A minibinder against a SiaC family protein from Reichenbachiella

Our starting design was a 68-residue minibinder that laid its second and third helices against a largely helical face of its target, a SiaC family regulatory phosphoprotein domain-containing protein from Reichenbachiella. Every structure and outcome here was computed, not measured.

The target: MEKFLSTPSHTTPYIYFNPEDELLEMKGNSTLVNAREVFGELYQALGNFKKSIYPKLQVNIQLDYFNTSTYKCLLETMIYLKEMKSAGKSIVVNWYYSMEDEDALEQGEDIAQLSGMHLNLVGV

The starting binder: PPTPEEHAEQYQRIVALIEDEGMPPEEGIALLVDFYGEIMHSGNAPEELFDQVLALMKELLARVKAAR

Predicted structure:
């Protein structure tokens, strides 16, 4: 089954997707000018996962900072996940935010409401 | 698959429905999310259309928050 890995750099977050682990994980910071260049490969892998027999996915997102380009891609990721959940997969999304960062909490709430995907908002 | 022009025309019909029919903003967001997903999957929509859809979704979200 198709996997995806983004190696972290000063502009690029860590992204790990492996259906065999039932895991999608994102960490770090994202200041990508065109985040779709990185996230586009993730979307292709998610599309194949949606069609697959794998029944569930845990999603852990802990981005300390992300720009507008990445915001759009995160929303699109949540839309993909909502579609999978509606198709019968068990999808759990954990959105980790620093408890001192009220803007990060609000961003998670907004993405959940815009996408229709339930997010577990976890203060750390 | 729809052309970029057909996507733009579909978007304008959705906007008119939301604005002219007095649709509750939560229903408008749900309709726009479905459309956003459609153009995501087609691969045949310009980035400007995604930006327009997102902007309207955010505007409707602001109305939802203000009504609370």
């Amino acid at each position: 089954m198709e996997k995806f890995l983004s190696t972290p750099s000063h502009t690029t977050p860590y992204i790990y997707f492996n259906p065999e682990d039932e895991l999608l994980e994102m960490k770090g910071n994202s200041t990508l000018v065109n985040a779709r260049e990185v996230f586009g490969e993730l979307y292709q892998a998610l599309g194949n996962f949606k069609k697959s027999i794998y029944p569930k996915l845990q999603v852990n997102i802990q981005l300390d900072y992300f720009n507008t380009s990445t915001y759009k891609c995160l929303l699109e990721t949540m839309i993909y996940l909502k579609e999978m959940k509606s198709a019968g997969k068990s999808i759990v999304v954990n959105w980790y935010y620093s408890m001192e960062d009220e803007d990060a909490l609000e961003q998670g709430e907004d993405i959940a409401q815009l996408s229709g995907m339930h997010l577990n908002l976890v203060g750390v | 698959p729809p052309t970029p022009e057909e996507h733009a025309e579909q978007y304008q019909r959705i906007v008119a429905l939301i604005e002219d029919e007095g649709m509750p903003p939560e229903e408008g967001i749900a309709l726009l999310v479905d459309f956003y997903g459609e153009i995501m999957h087609s691969g045949n929509a310009p980035e400007e259309l995604f930006d327009q859809v997102l902007a309207l979704m955010k505007e409707l979200l602001a109305r939802v928050k203000a009504a609370r």

Along the binder's second helix, I29 rested on the target's L114, while V33, Y36, M40 and H41 covered the target's E76, I79, Y80 and E83. On the third helix, L54, K58 and L61 supplied packing between two groups of salt bridges. At one end E47 and D51 met the target's basic patch of R36 and K72, and at the other K65 met its E106 and D110. Each round tried one binder replacement on the best design so far, which we will call the template.

Round 1 tried E26R on the second helix. The variant was predicted to bind about as tightly as the template, which stayed unchanged. The glutamate had no lasting contact with the target and the arginine only grazed its Q113, so there was probably little to gain or lose.

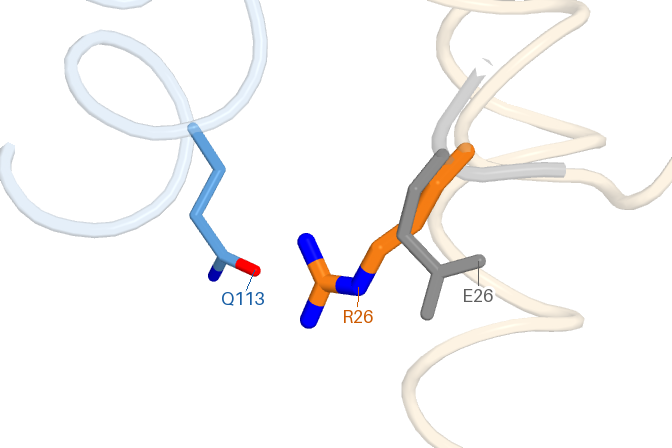
E26R near target Q113, with the old side chain in gray, the new one in orange and the target residue in blue. In every panel, a dashed line is a polar contact in that particular model; a bond that most other predictions lack is treated as absent in the text.

Round 2, L61R on the third helix, was a large predicted loss for binding. Leucine had lain against the target's D110, Q113 and L114. Arginine formed a salt bridge with D110 and kept Q113, but let go of L114. Apparently an ion pair could not repay the lost hydrophobic contact, and leucine stayed.

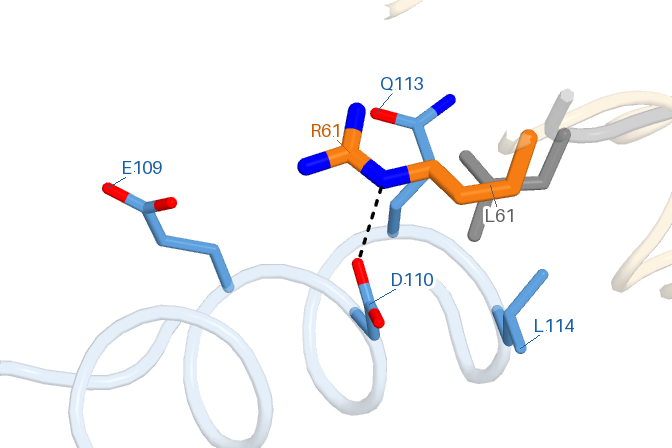
L61R with target E109, D110, Q113 and L114.

In round 3, Y36R on the second helix was expected to weaken binding, and was dropped. Tyrosine had covered the target's E76 and I79 and hydrogen-bonded to E76. You might expect arginine to pair with that glutamate, but it kept only I79. The binder's E47 also lost its bridge to target R36, and its L54 came off target K72, suggesting that the ring supported the surrounding interface.

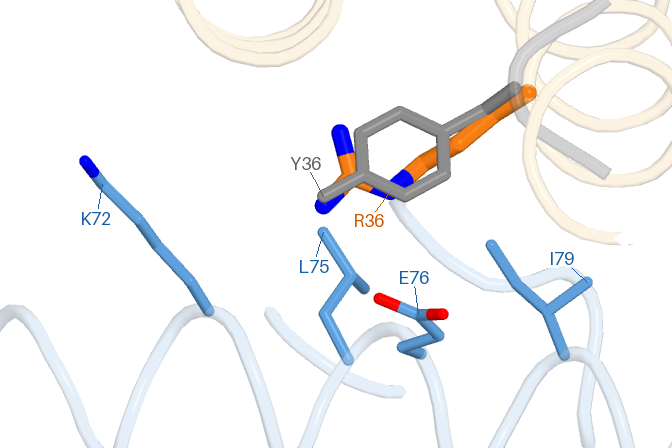
Y36R with target K72, L75, E76 and I79.

Round 4 put K58I on the third helix. With it present, the binder's modelled hold loosened, so lysine stayed. Lysine had leaned on the target's Y71, whereas isoleucine only brushed Y71 and L114. Binder M40 also lost target I79, and binder E47 its bridge to target K72. Perhaps a short, branched side chain fitted here less well than a long, flexible one.

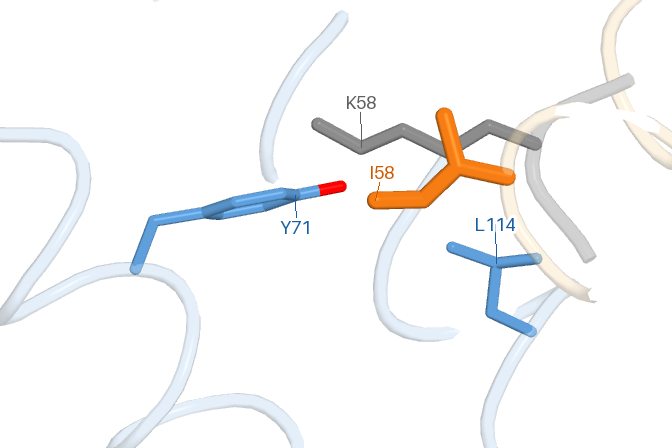
K58I with target Y71 and L114.

Round 5 tried E47G on the same helix. The predicted complex was far less tight than the template's, and the variant was set aside. Glutamate had bridged both R36 and K72 of the target, and glycine had no side chain to offer either. Its flexibility may also have unsettled the helix.

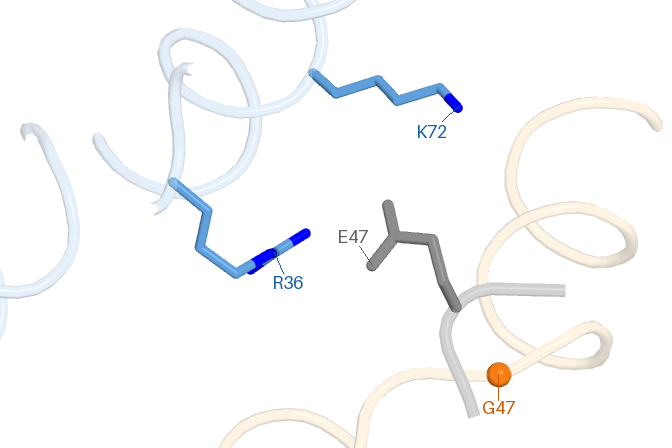
E47G with target R36 and K72.

Round 6, V33N on the second helix, was a predicted gain for binding and became the template. Valine had simply rested on the target's I79. Asparagine sat against target S115 and hydrogen-bonded to K82 and to the backbone of L114 and S115, while the binder's Y36 picked up target L75. Backbone groups at the end of a helix often lack partners, which may be why a small amide suited this spot.

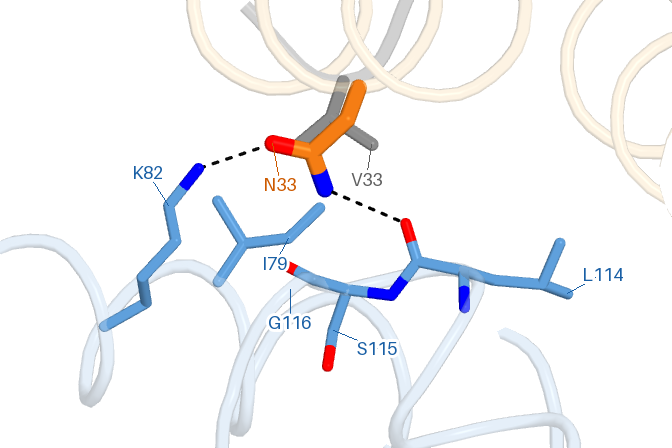
V33N with target I79, K82, L114, S115 and G116.

Round 7 returned to E26R, now alongside N33. It was expected to leave binding much as it was, and was not kept. Glutamate skimmed the target's Q113 and arginine hydrogen-bonded to it, but a bond at the rim, competing with water, is probably worth little.

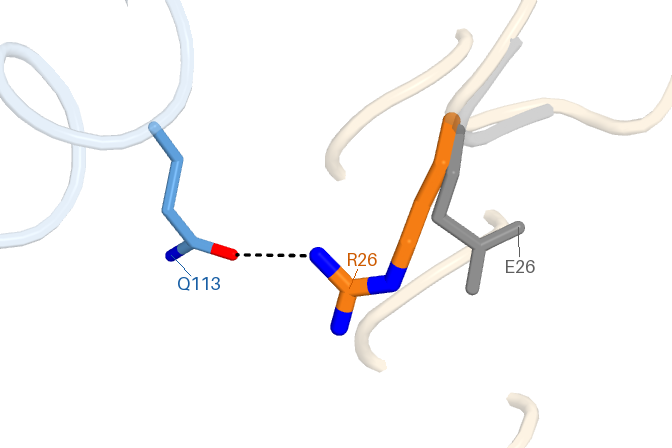
E26R with target Q113.

With K58Q in round 8, the binder's predicted hold stayed about level, and the template stood. Glutamine traded lysine's packing on the target's Y71 for light touches on Y71 and L114. Isoleucine had done the same and fared worse, so those contacts do not explain the difference. An unbranched, polar side chain may simply sit more comfortably here.

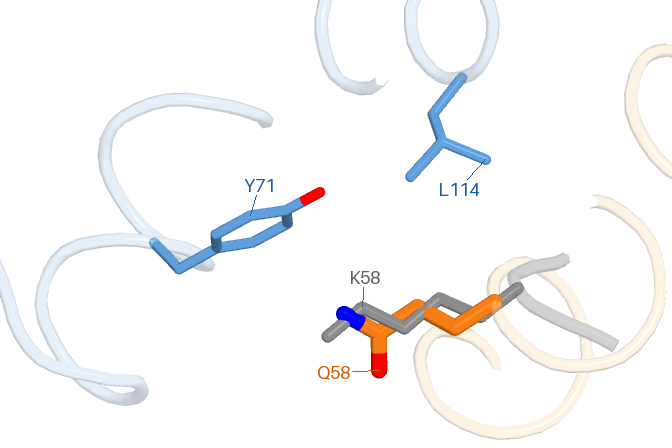
K58Q with target Y71 and L114.

Round 9 tried R68N at the binder's tail. The modelled complex was about as tight as the template's, so arginine remained. It had scarcely reached the target's Q113, and asparagine made no persistent contact. Binder F50 settled onto target R36, with no evident net benefit.

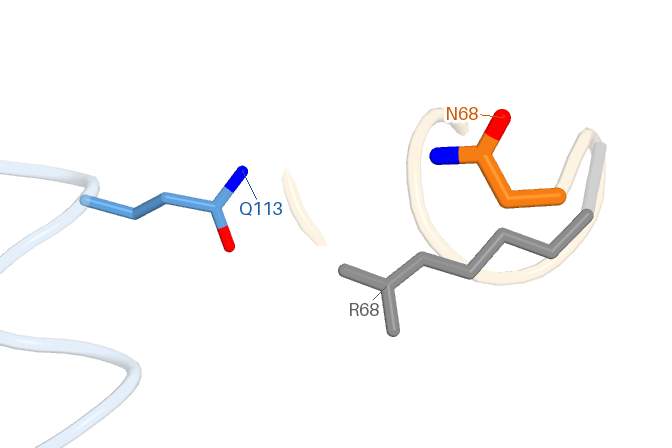
R68N with target Q113.

Round 10, Y36W, was a computed gain for binding and joined N33 in the template. Tryptophan kept tyrosine's contacts with the target's L75, E76 and I79, including the hydrogen bond to E76, and reached K72 as well. Elsewhere, binder N33 and F50 came to rest on target I79 and R36 respectively, and binder R68 hydrogen-bonded to target Q113. The larger ring plausibly helped by covering more surface while still offering a hydrogen-bond donor.

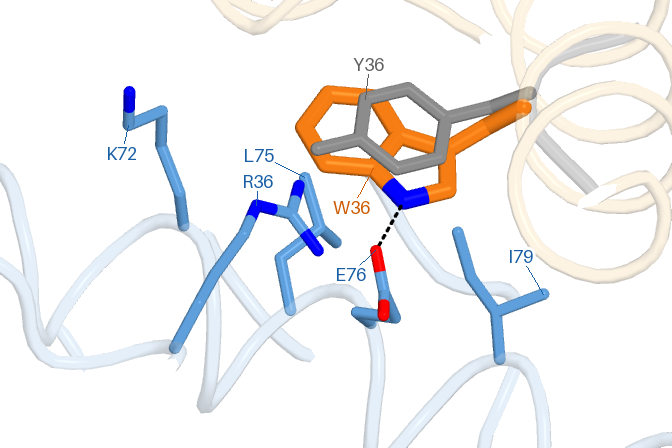
Y36W with target R36, K72, L75, E76 and I79.

In round 11, L54K on the third helix was expected to weaken binding severely, and was discarded. Leucine had nestled against the target's Y71 and K72. The variant could not be placed reliably on the target, so we have no new contacts to read. Burying a positive charge beside K72 is a likely cause.

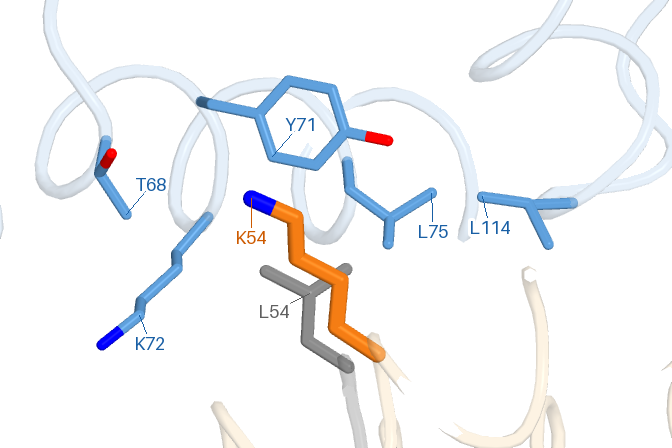
L54K with target T68, Y71, K72, L75 and L114.

Round 12 retried L61R on the updated template. With it in place, the predicted hold loosened, and leucine again stayed. Arginine once more gave up the target's L114 while bridging to D110, and the recently gained contacts of binder F50 and R68 disappeared. The penalty was smaller than before, but both backgrounds pointed toward a hydrophobic residue here.

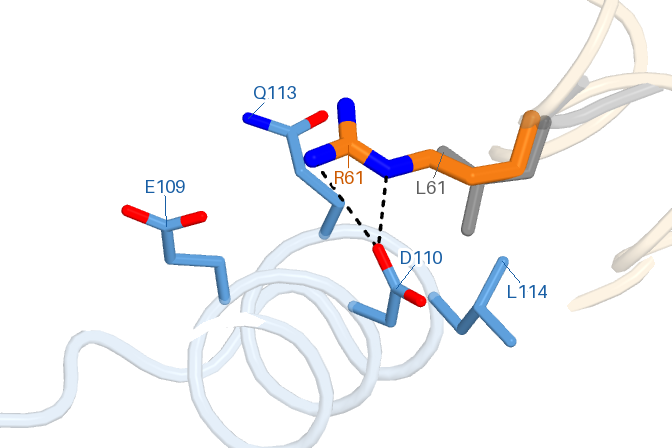
L61R beside target D110, Q113 and L114.

Round 13 tried L54F. This variant was computed to bind about as tightly as the template, and was not carried forward. Phenylalanine kept the target's Y71 and K72 and added L75. Binder M57 also reached L75 and binder D34 bridged to target K82, while binder F50 left target R36. Position 54 seemed to tolerate a larger hydrophobic group, though the added contacts brought no clear advantage.

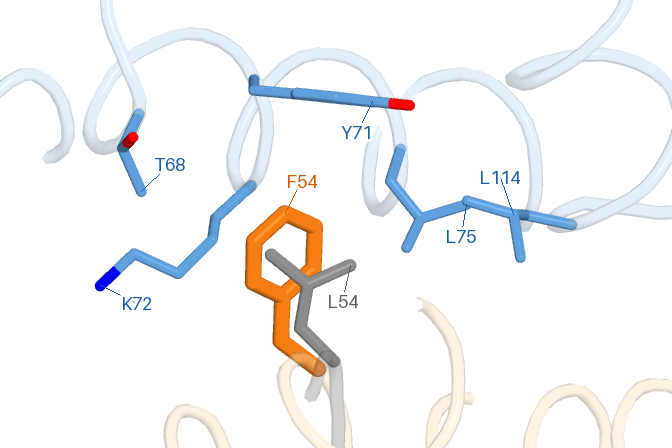
L54F with target Y71, K72 and L75.

Round 14, W36H, was a large predicted loss for binding, so tryptophan stayed. Histidine still touched the target's E76 and I79, but lost K72, L75 and the hydrogen bond. Binder E47 and F50 stopped packing against target R36, and binder K58 left target Y71, although binder D34 gained a bridge to target K82. This ring was presumably too small for the site.

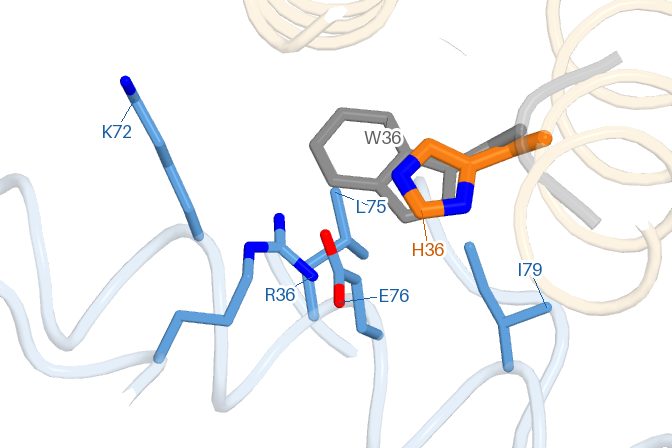
W36H with target R36, K72, L75, E76 and I79.

In round 15, W36K was expected to weaken binding greatly, and was rejected. Of tryptophan's partners on the target, lysine kept only I79. Binder N33 slipped off that same residue, and binder E47 lost its packing and salt bridge with target R36. Like arginine earlier, lysine did not pair with E76, suggesting that a positive charge was no substitute for a broad ring.

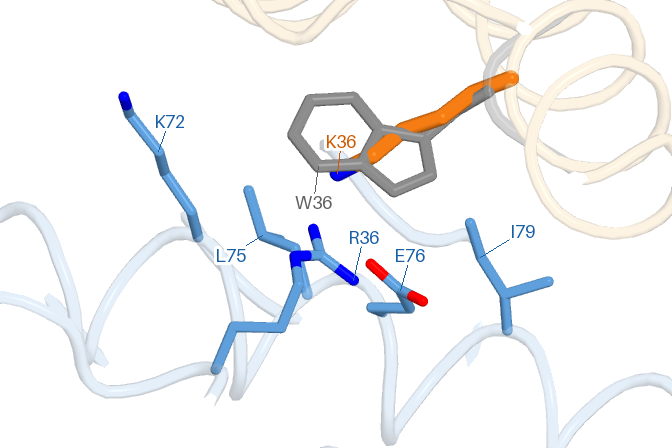
W36K with target R36, K72, L75, E76 and I79.

Round 16 placed M40H on the second helix. With it, the binder's modelled grip slackened, and methionine was retained. Methionine had lain across the target's E76 and Y80. Histidine hydrogen-bonded to E76 and exchanged Y80 for Y43, while binder H41 lost packing on target E83, as did binder E47 and F50 on target R36. A pliable, nonpolar chain probably fitted better than a rigid, polar ring.

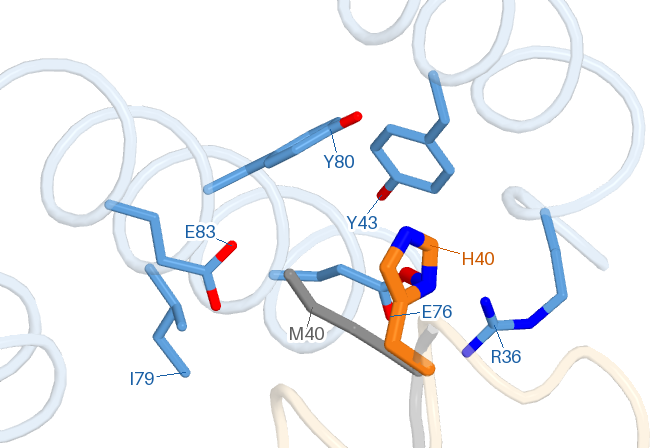
M40H with target Y43, E76, Y80 and E83.

Round 17, F50D on the third helix, was a predicted loss for binding and left the template unchanged. Phenylalanine had rested on the target's R36. Aspartate bridged to both R36 and K72, but came close to the target's negative E76. Meanwhile binder E47 lost its own hold on R36, and binder N33 lost target I79. The new acid seems to have competed with an existing one while adding repulsion.

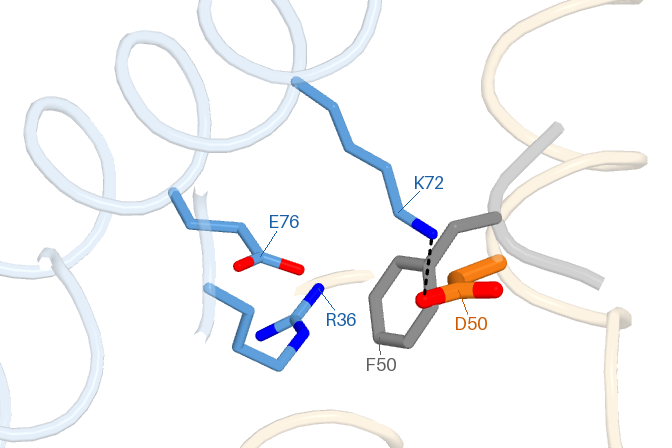
F50D with target R36, K72 and E76.

The best design therefore carried V33N and Y36W. It was predicted to bind far better than the start, with a confidently modelled interface.

Its sequence: PPTPEEHAEQYQRIVALIEDEGMPPEEGIALLNDFWGEIMHSGNAPEELFDQVLALMKELLARVKAAR

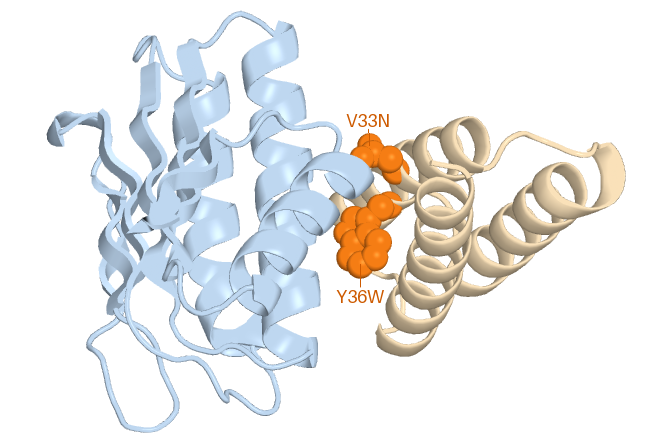
The whole final complex, with the target in pale blue, the binder in pale orange and the side chains changed by V33N and Y36W as orange spheres.

So what did this target want from a binder? On the second helix, the predictions favored a large aromatic hydrogen-bond donor at position 36, with tryptophan spanning the target's K72, L75, E76 and I79. They favored asparagine at 33, to meet the target backbone at L114 and S115, and methionine over histidine at 40. On the third helix they favored an acid at 47 facing the target's R36 and K72, hydrophobic side chains at 50, 54 and 61, and lysine or glutamine over isoleucine at 58. The binder's I29, H41, D51 and K65 contacted the target in both the starting and final designs, but were never varied.

The predictions argued against a small ring or a positive chain at 36, against stripping the side chain from 47, and against putting charge in place of the packing at 50, 54 or 61. Even where such a charge found a salt bridge, predicted binding fell.